The target, an ArsC family transcriptional regulator from Opitutaceae, posed a problem of mixed chemistry. Its binding site combined flexible, positively charged arginines and lysines with small polar residues, exposed backbone and a few nonpolar side chains. A binder had to accommodate all of these at close quarters.

Target sequence: MSLKLYTYAKCSTCRNAAKWLRARGIDFAEYPIRETPPSVAELRQMLAAYGGELRRIFNTSGMDYRAQGLAQKLPAMSEADALALLTQNGNLVRRPFLIGEQSGPSGGPARPVRLIGFKEPEWAAALSA

Starting minibinder, 63 residues: MTPAEVFYAVLDEFENFKDGFAPFREYAREQGIRLSDAELRRAFRREWRRIVRENPGAEDEED

A model of the two together, with the target as the first chain:
């Protein structure tokens, strides 16, 4: 099992997601999203999981997104430029950001996990204890 | 501080509506705002709706 959870320690949503995972016995390694943002490869995997919609992987309610006017700029921005912004400023990445693989039931093949933003029904449907 | 200023001071401390009221209320009390919980919830909801309207995200709706 190799799950990585990128979080911001002051974010209550991130703390709630981590607590939820622990309560279900799901192991993960936690990384501070501002200091160690997801890699370009991880961001591309998450983007693909969310239909290629860049807004889905950006922290659209956050202060840095607002301060940079990204609601207006993002529709005309190339994917490469958008991903570069995210790797250079982890506060722009939507969090919590959960990525990796989970072992299958009864030792079956590993299953990819690509979840962004904590929505309990979505996470419950995607993750097995 | 006004309730709006409090909201923006804690904006990065939650990612959805349901998780945001607690940090908002806590900081409001620390700043001396003496509004009731009901008044604070109305202020929080008003500011959250404005953020979502101005910066739409796919899944940041209230229950």
């Amino acid at each position: 099992m190799s799950l990585k959870l990128y979080t911001y320690a002051k974010c209550s949503t991130c703390r709630n997601a981590a607590k939820w995972l622990r309560a279900r016995g799901i192991d993960f390694a936690e990384y501070p999203i501002r200091e160690t943002p997801p890699s370009v490869a991880e961001l591309r995997q998450m983007l693909a999981a969310y239909g290629g919609e860049l807004r889905r992987i950006f922290n659209t309610s956050g202060m840095d997104y607002r301060a940079q006017g990204l609601a207006q700029k993002l529709p005309a921005m190339s994917e490469a430029d958008a991903l570069a912004l995210l790797t250079q400023n982890g506060n722009l990445v939507r969090r919590p950001f959960l990525i990796g693989e989970q072992s299958g039931p009864s030792g079956g093949p590993a299953r990819p996990v690509r979840l962004i933003g904590f929505k309990e029904p979505e996470w419950a449907a995607a993750l097995s204890a | 501080m006004t309730p709006a200023e409090v909201f923006y001071a804690v904006l990065d401390e939650f990612e959805n509506f349901k998780d945001g009221f607690a940090p908002f209320r806590e900081y409001a009390r620390e700043q001396g705002i003496r509004l009731s919980d009901a008044e604070l919830r109305r202020a929080f909801r008003r500011e959250w709706r404005r953020i979502v309207r101005e910066n739409p995200g796919a899944e940041d709706e209230e229950d």

All structures and changes in binding described here were computed, and none was measured.

The starting binder met the target with three helices and two loops. The loop carrying binder residues 12 to 15 lay against target residues 10 to 13, with Asp12 also reaching target Met63, Asn91 and Arg95. Binder Trp48 and Ile51, in the third helix, rested on target Ser61. Each design was made from the running best, initially this starting binder.

## Design 1: Glu13Tyr

Binder loop residue Glu13 lay against target Lys10 and hydrogen-bonded through its backbone to target Ser12. The predicted affinity of the Glu13Tyr variant, set against the running best, came out far behind. No reliable pose emerged. Removing an acid beside a lysine may have cost some attraction.

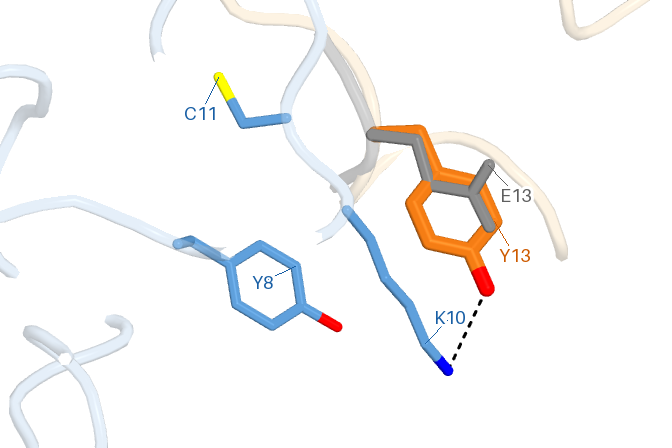
Glu13Tyr beside target Tyr8, Lys10 and Cys11, with the old side chain gray, the new one orange and target residues blue. The close-ups each come from a single predicted structure, whose polar contacts are dashed; only those that persist from model to model count as bonds in the text.

## Design 2: Glu15Gln/Asp19Lys

Binder Glu15, in the same loop, touched target Cys11 and Thr13 and formed a salt bridge with Arg95. Binder Asp19, in the second helix, hydrogen-bonded to target Ser12, Thr13 and Asn16. Predicted affinity following Glu15Gln/Asp19Lys turned out much lower. The binder's placement became uncertain, and neither edit could be blamed separately.

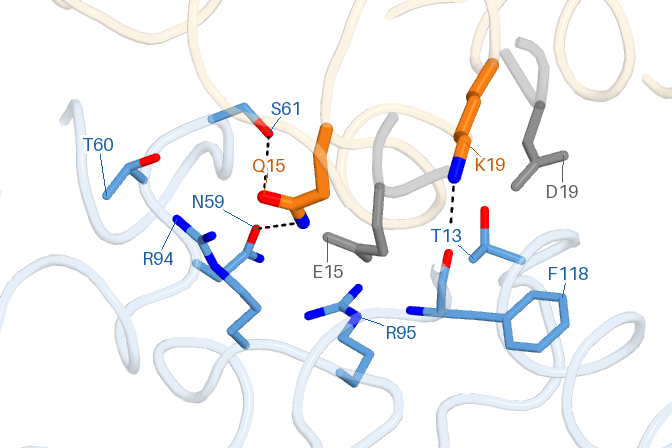
Glu15Gln/Asp19Lys with target Thr13, Asn59, Arg94 and Arg95.

## Design 3: Glu13Tyr/Pro23Glu

Binder Glu13 contacted target Lys10 and Ser12, while Pro23, in the second helix, only grazed Ser12. With Glu13Tyr/Pro23Glu, predicted binding went up, and this design became the running best.

Tyr13 kept the backbone bonds and lay against target Tyr8 and Lys10. Glu23 hydrogen-bonded to target Ser12 and paired with Arg15. These gains apparently outweighed the loss of three links: binder Asp12 to target Arg34, Asp19 to Ser12, and Trp48 to Ser61. Only Glu23 distinguished this design from design 1, so it accounted for the rescue, probably by anchoring the helix. Whether Tyr13 improved on glutamate here remained unknown.

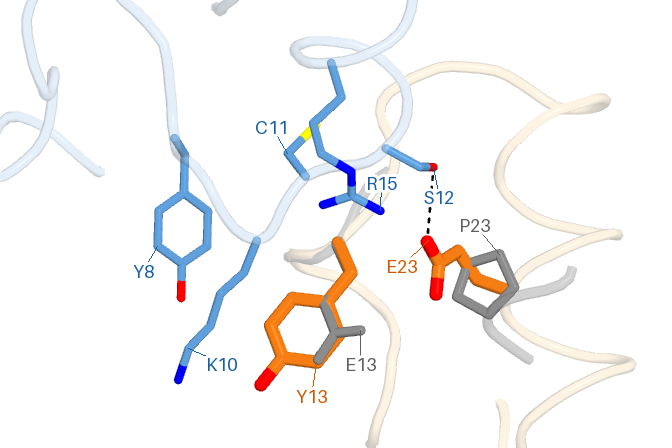
Glu13Tyr/Pro23Glu with target Tyr8, Lys10, Ser12 and Arg15.

## Design 4: Glu59Arg

Binder Glu59, in the C-terminal loop, formed a salt bridge with target Arg94. The Glu59Arg variant was predicted to bind far worse and was dropped. Arg59 instead hydrogen-bonded to target Asn59 and Ser61, which apparently could not make up for a lost ion pair and a positive charge in basic surroundings.

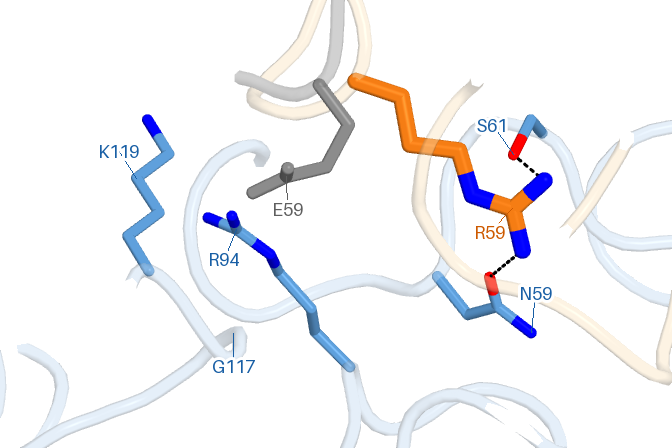
Glu59Arg with target Asn59, Ser61, Arg94 and Lys119.

## Design 5: Glu15Gln/Glu23Pro

Binder Glu15 and Glu23 paired with target Arg95 and Arg15, respectively. Against the running best, the Glu15Gln/Glu23Pro variant fell far behind in computed affinity. Gln15 gained a hydrogen bond to target Asn59 but lost Cys11 and the salt bridge. Pro23 merely rested on target Ser12, and binder Asn55 left target Tyr65. Losing Glu23 could have sufficed, given design 1, so the effect of glutamine stayed unresolved.

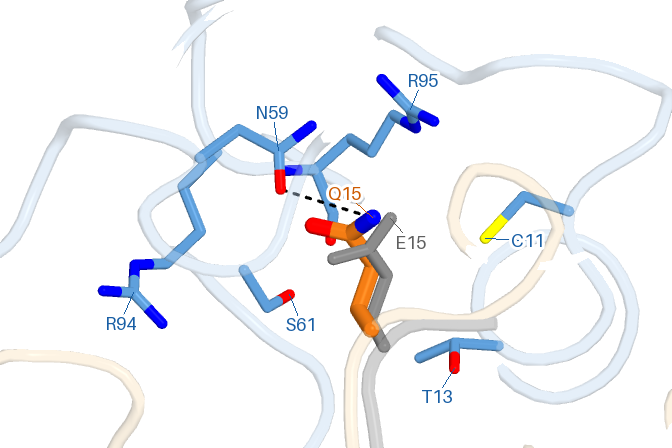
Glu15Gln with target Cys11, Thr13, Asn59 and Arg95.

## Design 6: Pro56Met/Glu59Lys

In the binder's C-terminal loop, Pro56 brushed target Arg55 and Thr60, and Glu59 paired with Arg94. Modelled affinity following Pro56Met/Glu59Lys turned out much lower. Met56 found no lasting partner, and Lys59 only skimmed target Arg55. Binder Asp12 regained target Arg34 and Asn55 bonded to the Thr60 backbone, while Glu23 no longer rested against Ser12. Charge reversal was a plausible cause, as in design 4, though it was not isolated.

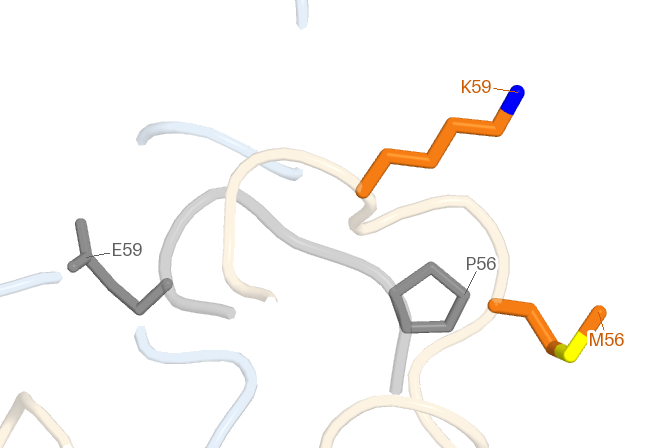
Pro56Met/Glu59Lys, with the old binder laid onto the new pose and no target residue near enough to draw.

## Design 7: Glu15Asp/Glu23Asp

Binder Glu15 reached target Cys11, Thr13 and Arg95, and Glu23 reached Ser12 and Arg15. On Glu15Asp/Glu23Asp, predicted binding went down sharply. The complex could not be modelled with confidence. Both charges survived but each side chain was a methylene shorter, suggesting that reach mattered at one or both positions.

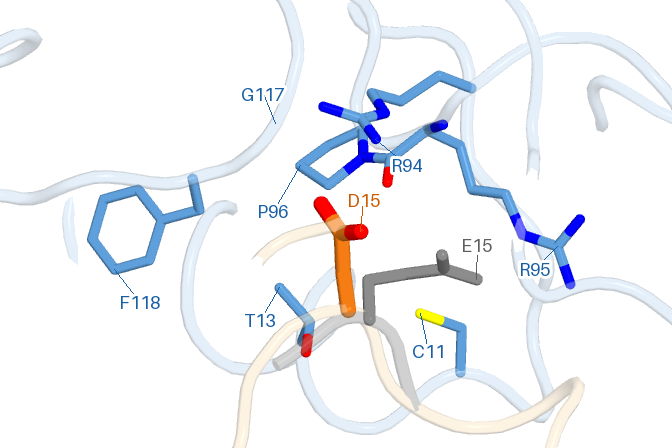
Glu15Asp with target Cys11, Thr13, Arg94 and Arg95.

## Design 8: Glu23Arg/Ile51Thr

Binder Glu23 engaged target Ser12 and Arg15, and Ile51 lay against Ser61 and Arg66. The Glu23Arg/Ile51Thr variant was discarded, its predicted binding being far weaker. No dependable pose was found. Arginine may have repelled target Arg15, and threonine offered less nonpolar surface, but these effects could not be separated.

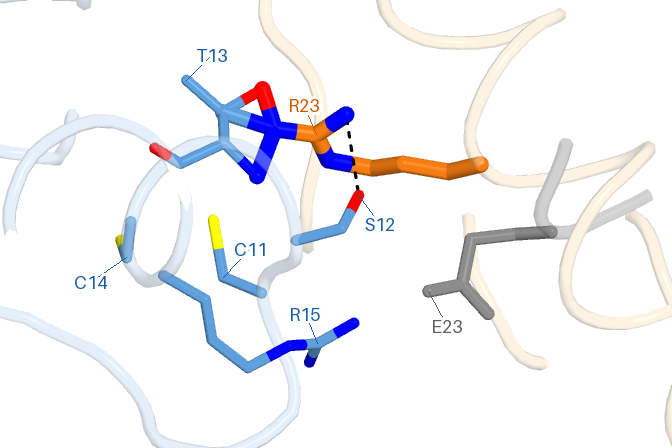
Glu23Arg with target Ser12, Thr13 and Arg15.

## Design 9: Leu11Phe/Gly57Leu

Binder Leu11, in the first helix, rested on target Met63, while loop residue Gly57 lightly touched Thr60 and Arg94. The expected affinity of the Leu11Phe/Gly57Leu variant came out far behind the running best. Its pose was unresolved. The ring may have crowded target Met63, or leucine may have prevented a bend that glycine allowed.

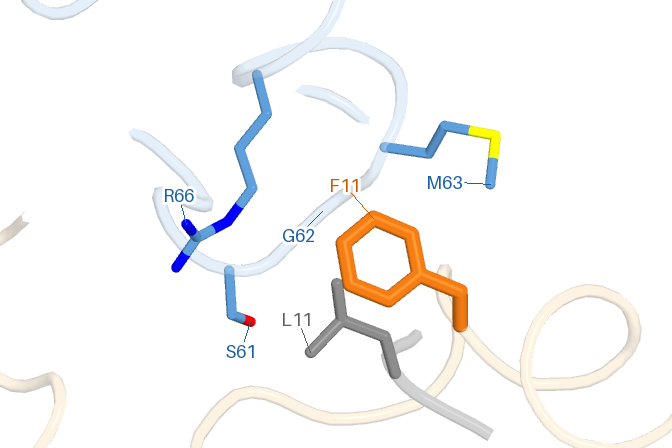
Leu11Phe with target Ser61, Gly62, Met63 and Arg66.

## Design 10: Tyr13His/Asp19Ser

Binder Tyr13 lay against target Tyr8 and Lys10, and Asp19 hydrogen-bonded to Thr13 and Asn16. Following Tyr13His/Asp19Ser, computed affinity was much lower. Without a trustworthy pose the cause stayed open, though serine was shorter and lacked the carboxylate that had served two partners.

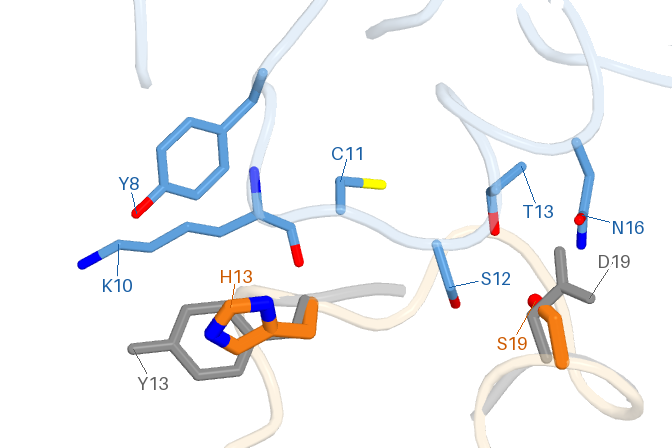
Tyr13His/Asp19Ser laid onto the earlier design's pose, with target Tyr8, Lys10, Thr13 and Asn16.

## Design 11: Glu15Met

Binder Glu15 lay against target Cys11, Thr13 and Arg95, with a backbone bond to Thr13 and a salt bridge to Arg95. With Glu15Met, predicted binding went up, making this design the running best.

Met15 kept all those contacts except the salt bridge, and binder Trp48 returned to target Ser61. The charge was therefore dispensable in the model. Methionine probably fitted against the cysteine and the aliphatic stem of the arginine while avoiding the cost of stripping water from a carboxylate.

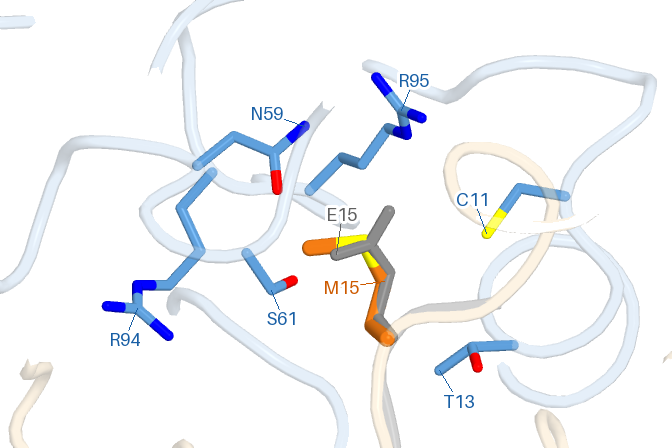
Glu15Met with target Cys11, Thr13, Arg94 and Arg95.

## Design 12: Pro56Asp

Binder Pro56 made only glancing contact with target Arg55 and Thr60. The Pro56Asp variant was predicted to bind worse and was set aside. Asp56 formed no salt bridge with target Arg55. Binder Asn55 moved from target Tyr65 to Thr60, and Glu54 paired with Arg66. These contacts did not clearly explain the decline, but proline may have helped hold the loop in shape.

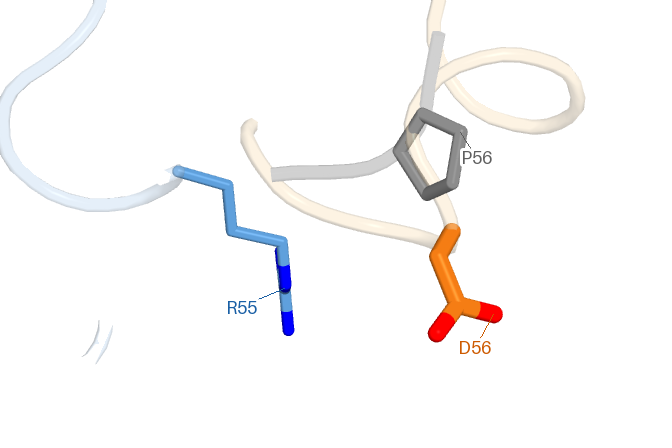
Pro56Asp beside target Arg55.

## Design 13: Met15Asp

Binder Met15 nestled against target Cys11, Thr13 and Arg95. Set against the running best, the Met15Asp variant came out far behind in predicted affinity. Asp15 kept target Thr13 and paired with Arg94, but lost Cys11 and Arg95. Binder Trp48 left target Ser61, while Glu54 paired with Arg66. Filling the space beside Cys11, as both glutamate and methionine had, seemed to matter more than new salt bridges.

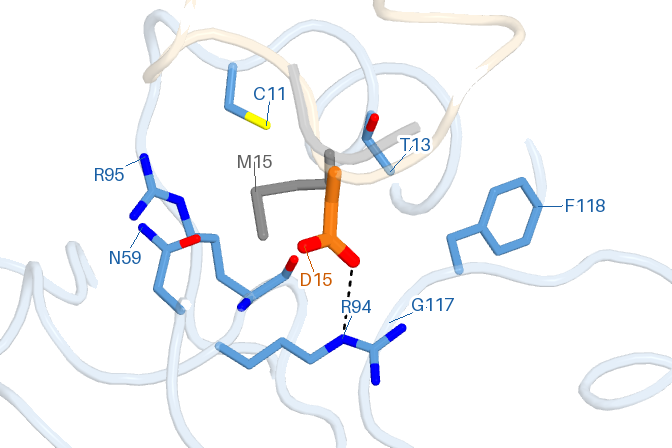
Met15Asp with target Cys11, Thr13, Arg94 and Arg95.

## Design 14: Asp19Glu/Asn55Tyr

Binder Asp19 bonded to target Thr13 and Asn16, and loop residue Asn55 touched Tyr65. Predicted affinity following Asp19Glu/Asn55Tyr turned out much lower. The model settled on no convincing arrangement. Both replacements were larger, and either might have disturbed a close fit.

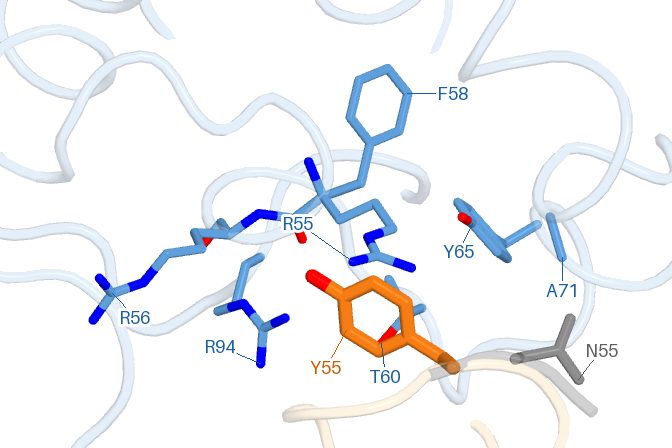
Asn55Tyr laid onto the earlier design's pose, with target Arg55, Thr60 and Tyr65.

## Design 15: Leu11Phe/Asp12Gln

Binder Leu11 and Asp12 both touched target Met63. Asp12 also hydrogen-bonded to the Met63 backbone, to Asn91 and, through its own backbone, to Arg95. With Leu11Phe/Asp12Gln, computed binding went down steeply. The pose was again uncertain. Glutamine may have broken this network, although phenylalanine, shared with design 9, was equally suspect.

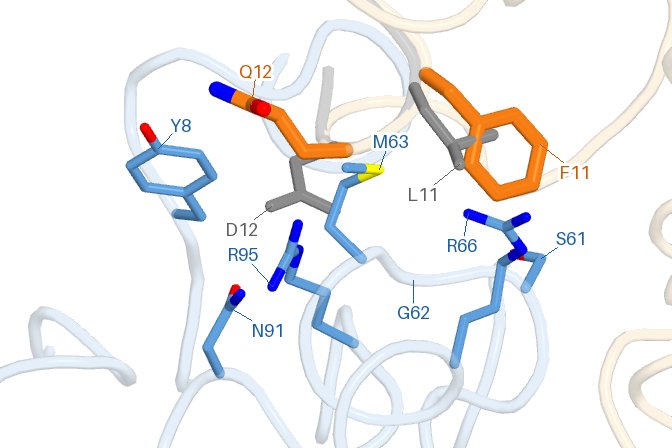
Leu11Phe/Asp12Gln laid onto the earlier design's pose, with target Met63, Arg66, Asn91 and Arg95.

## Design 16: Asp19Arg/Ala58Leu

Binder Asp19 engaged target Thr13 and Asn16, and loop residue Ala58 sat against Arg56. The Asp19Arg/Ala58Leu variant was expected to bind far worse and was not kept. It had no well-defined pose. A long cation probably suited the aspartate's partners poorly, but added bulk at position 58 could also have contributed.

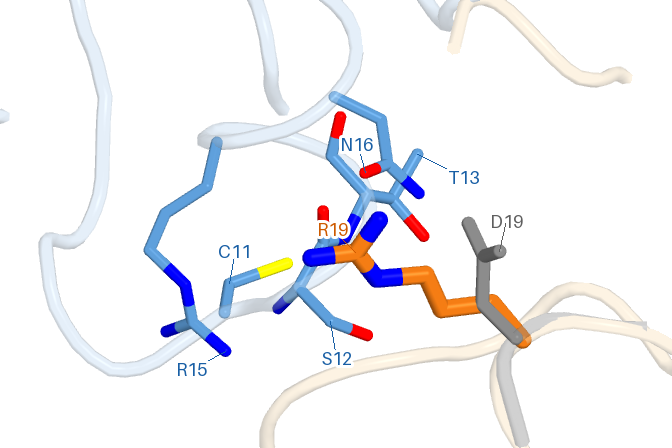
Asp19Arg laid onto the earlier design's pose, with target Ser12, Thr13, Arg15 and Asn16.

## Design 17: Tyr13Trp/Glu59Arg

Binder Tyr13 touched target Tyr8 and Lys10, while Glu59 now paired with both Arg56 and Arg94 and lay against Lys119. The modelled affinity of the Tyr13Trp/Glu59Arg variant trailed far behind the running best. Trp13 kept target Lys10 and the backbone bonds to Ser12 but lost Tyr8. Arg59 formed neither salt bridge, although binder Glu54 gained one with target Arg66. Because Glu59Arg alone had been costly, tryptophan could not be judged.

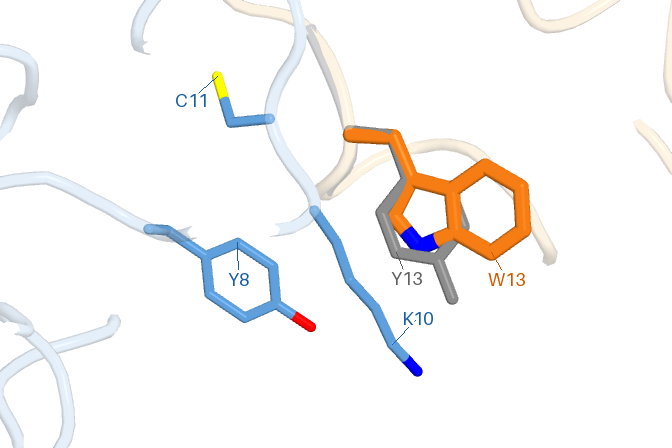
Tyr13Trp with target Tyr8, Lys10 and Cys11.

## What the predictions favored

The best overall was design 11, carrying Glu13Tyr/Glu15Met/Pro23Glu. It had a confidently modelled interface and was predicted to bind far better than the starting binder.

Final sequence: MTPAEVFYAVLDYFMNFKDGFAEFREYAREQGIRLSDAELRRAFRREWRRIVRENPGAEDEED

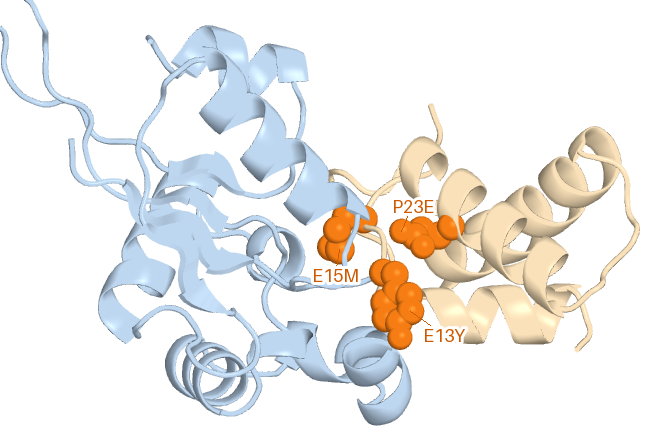
The final complex, with the target pale blue, the binder pale orange and side chains that differ from the start as orange spheres.

The predictions favored glutamate at binder position 23, facing target Ser12 and Arg15, and at position 59, among target Arg56, Arg94 and Lys119. At position 15 they favored a long, nonpolar side chain against target Cys11, Thr13 and Arg95. Binder Tyr13 bonded through its backbone to target Ser12, but was accepted only alongside Glu23.

The binder's Asp12 and Asp19 supplied short-range hydrogen bonds, while Leu11, Trp48 and Ile51 covered target Ser61, Met63 and Arg66. None was edited alone, so the case for keeping them was less direct.

The clearest things to avoid were a positive charge at binder position 59, aspartate at 15 or 56, and proline at 23 when Tyr13 was present. Cations at 19 or 23 and extra bulk at 11, 55, 57 or 58 were disfavored only in paired edits. Despite the site's many basic residues, the predictions favored acids only where they reached a partner without giving up close packing.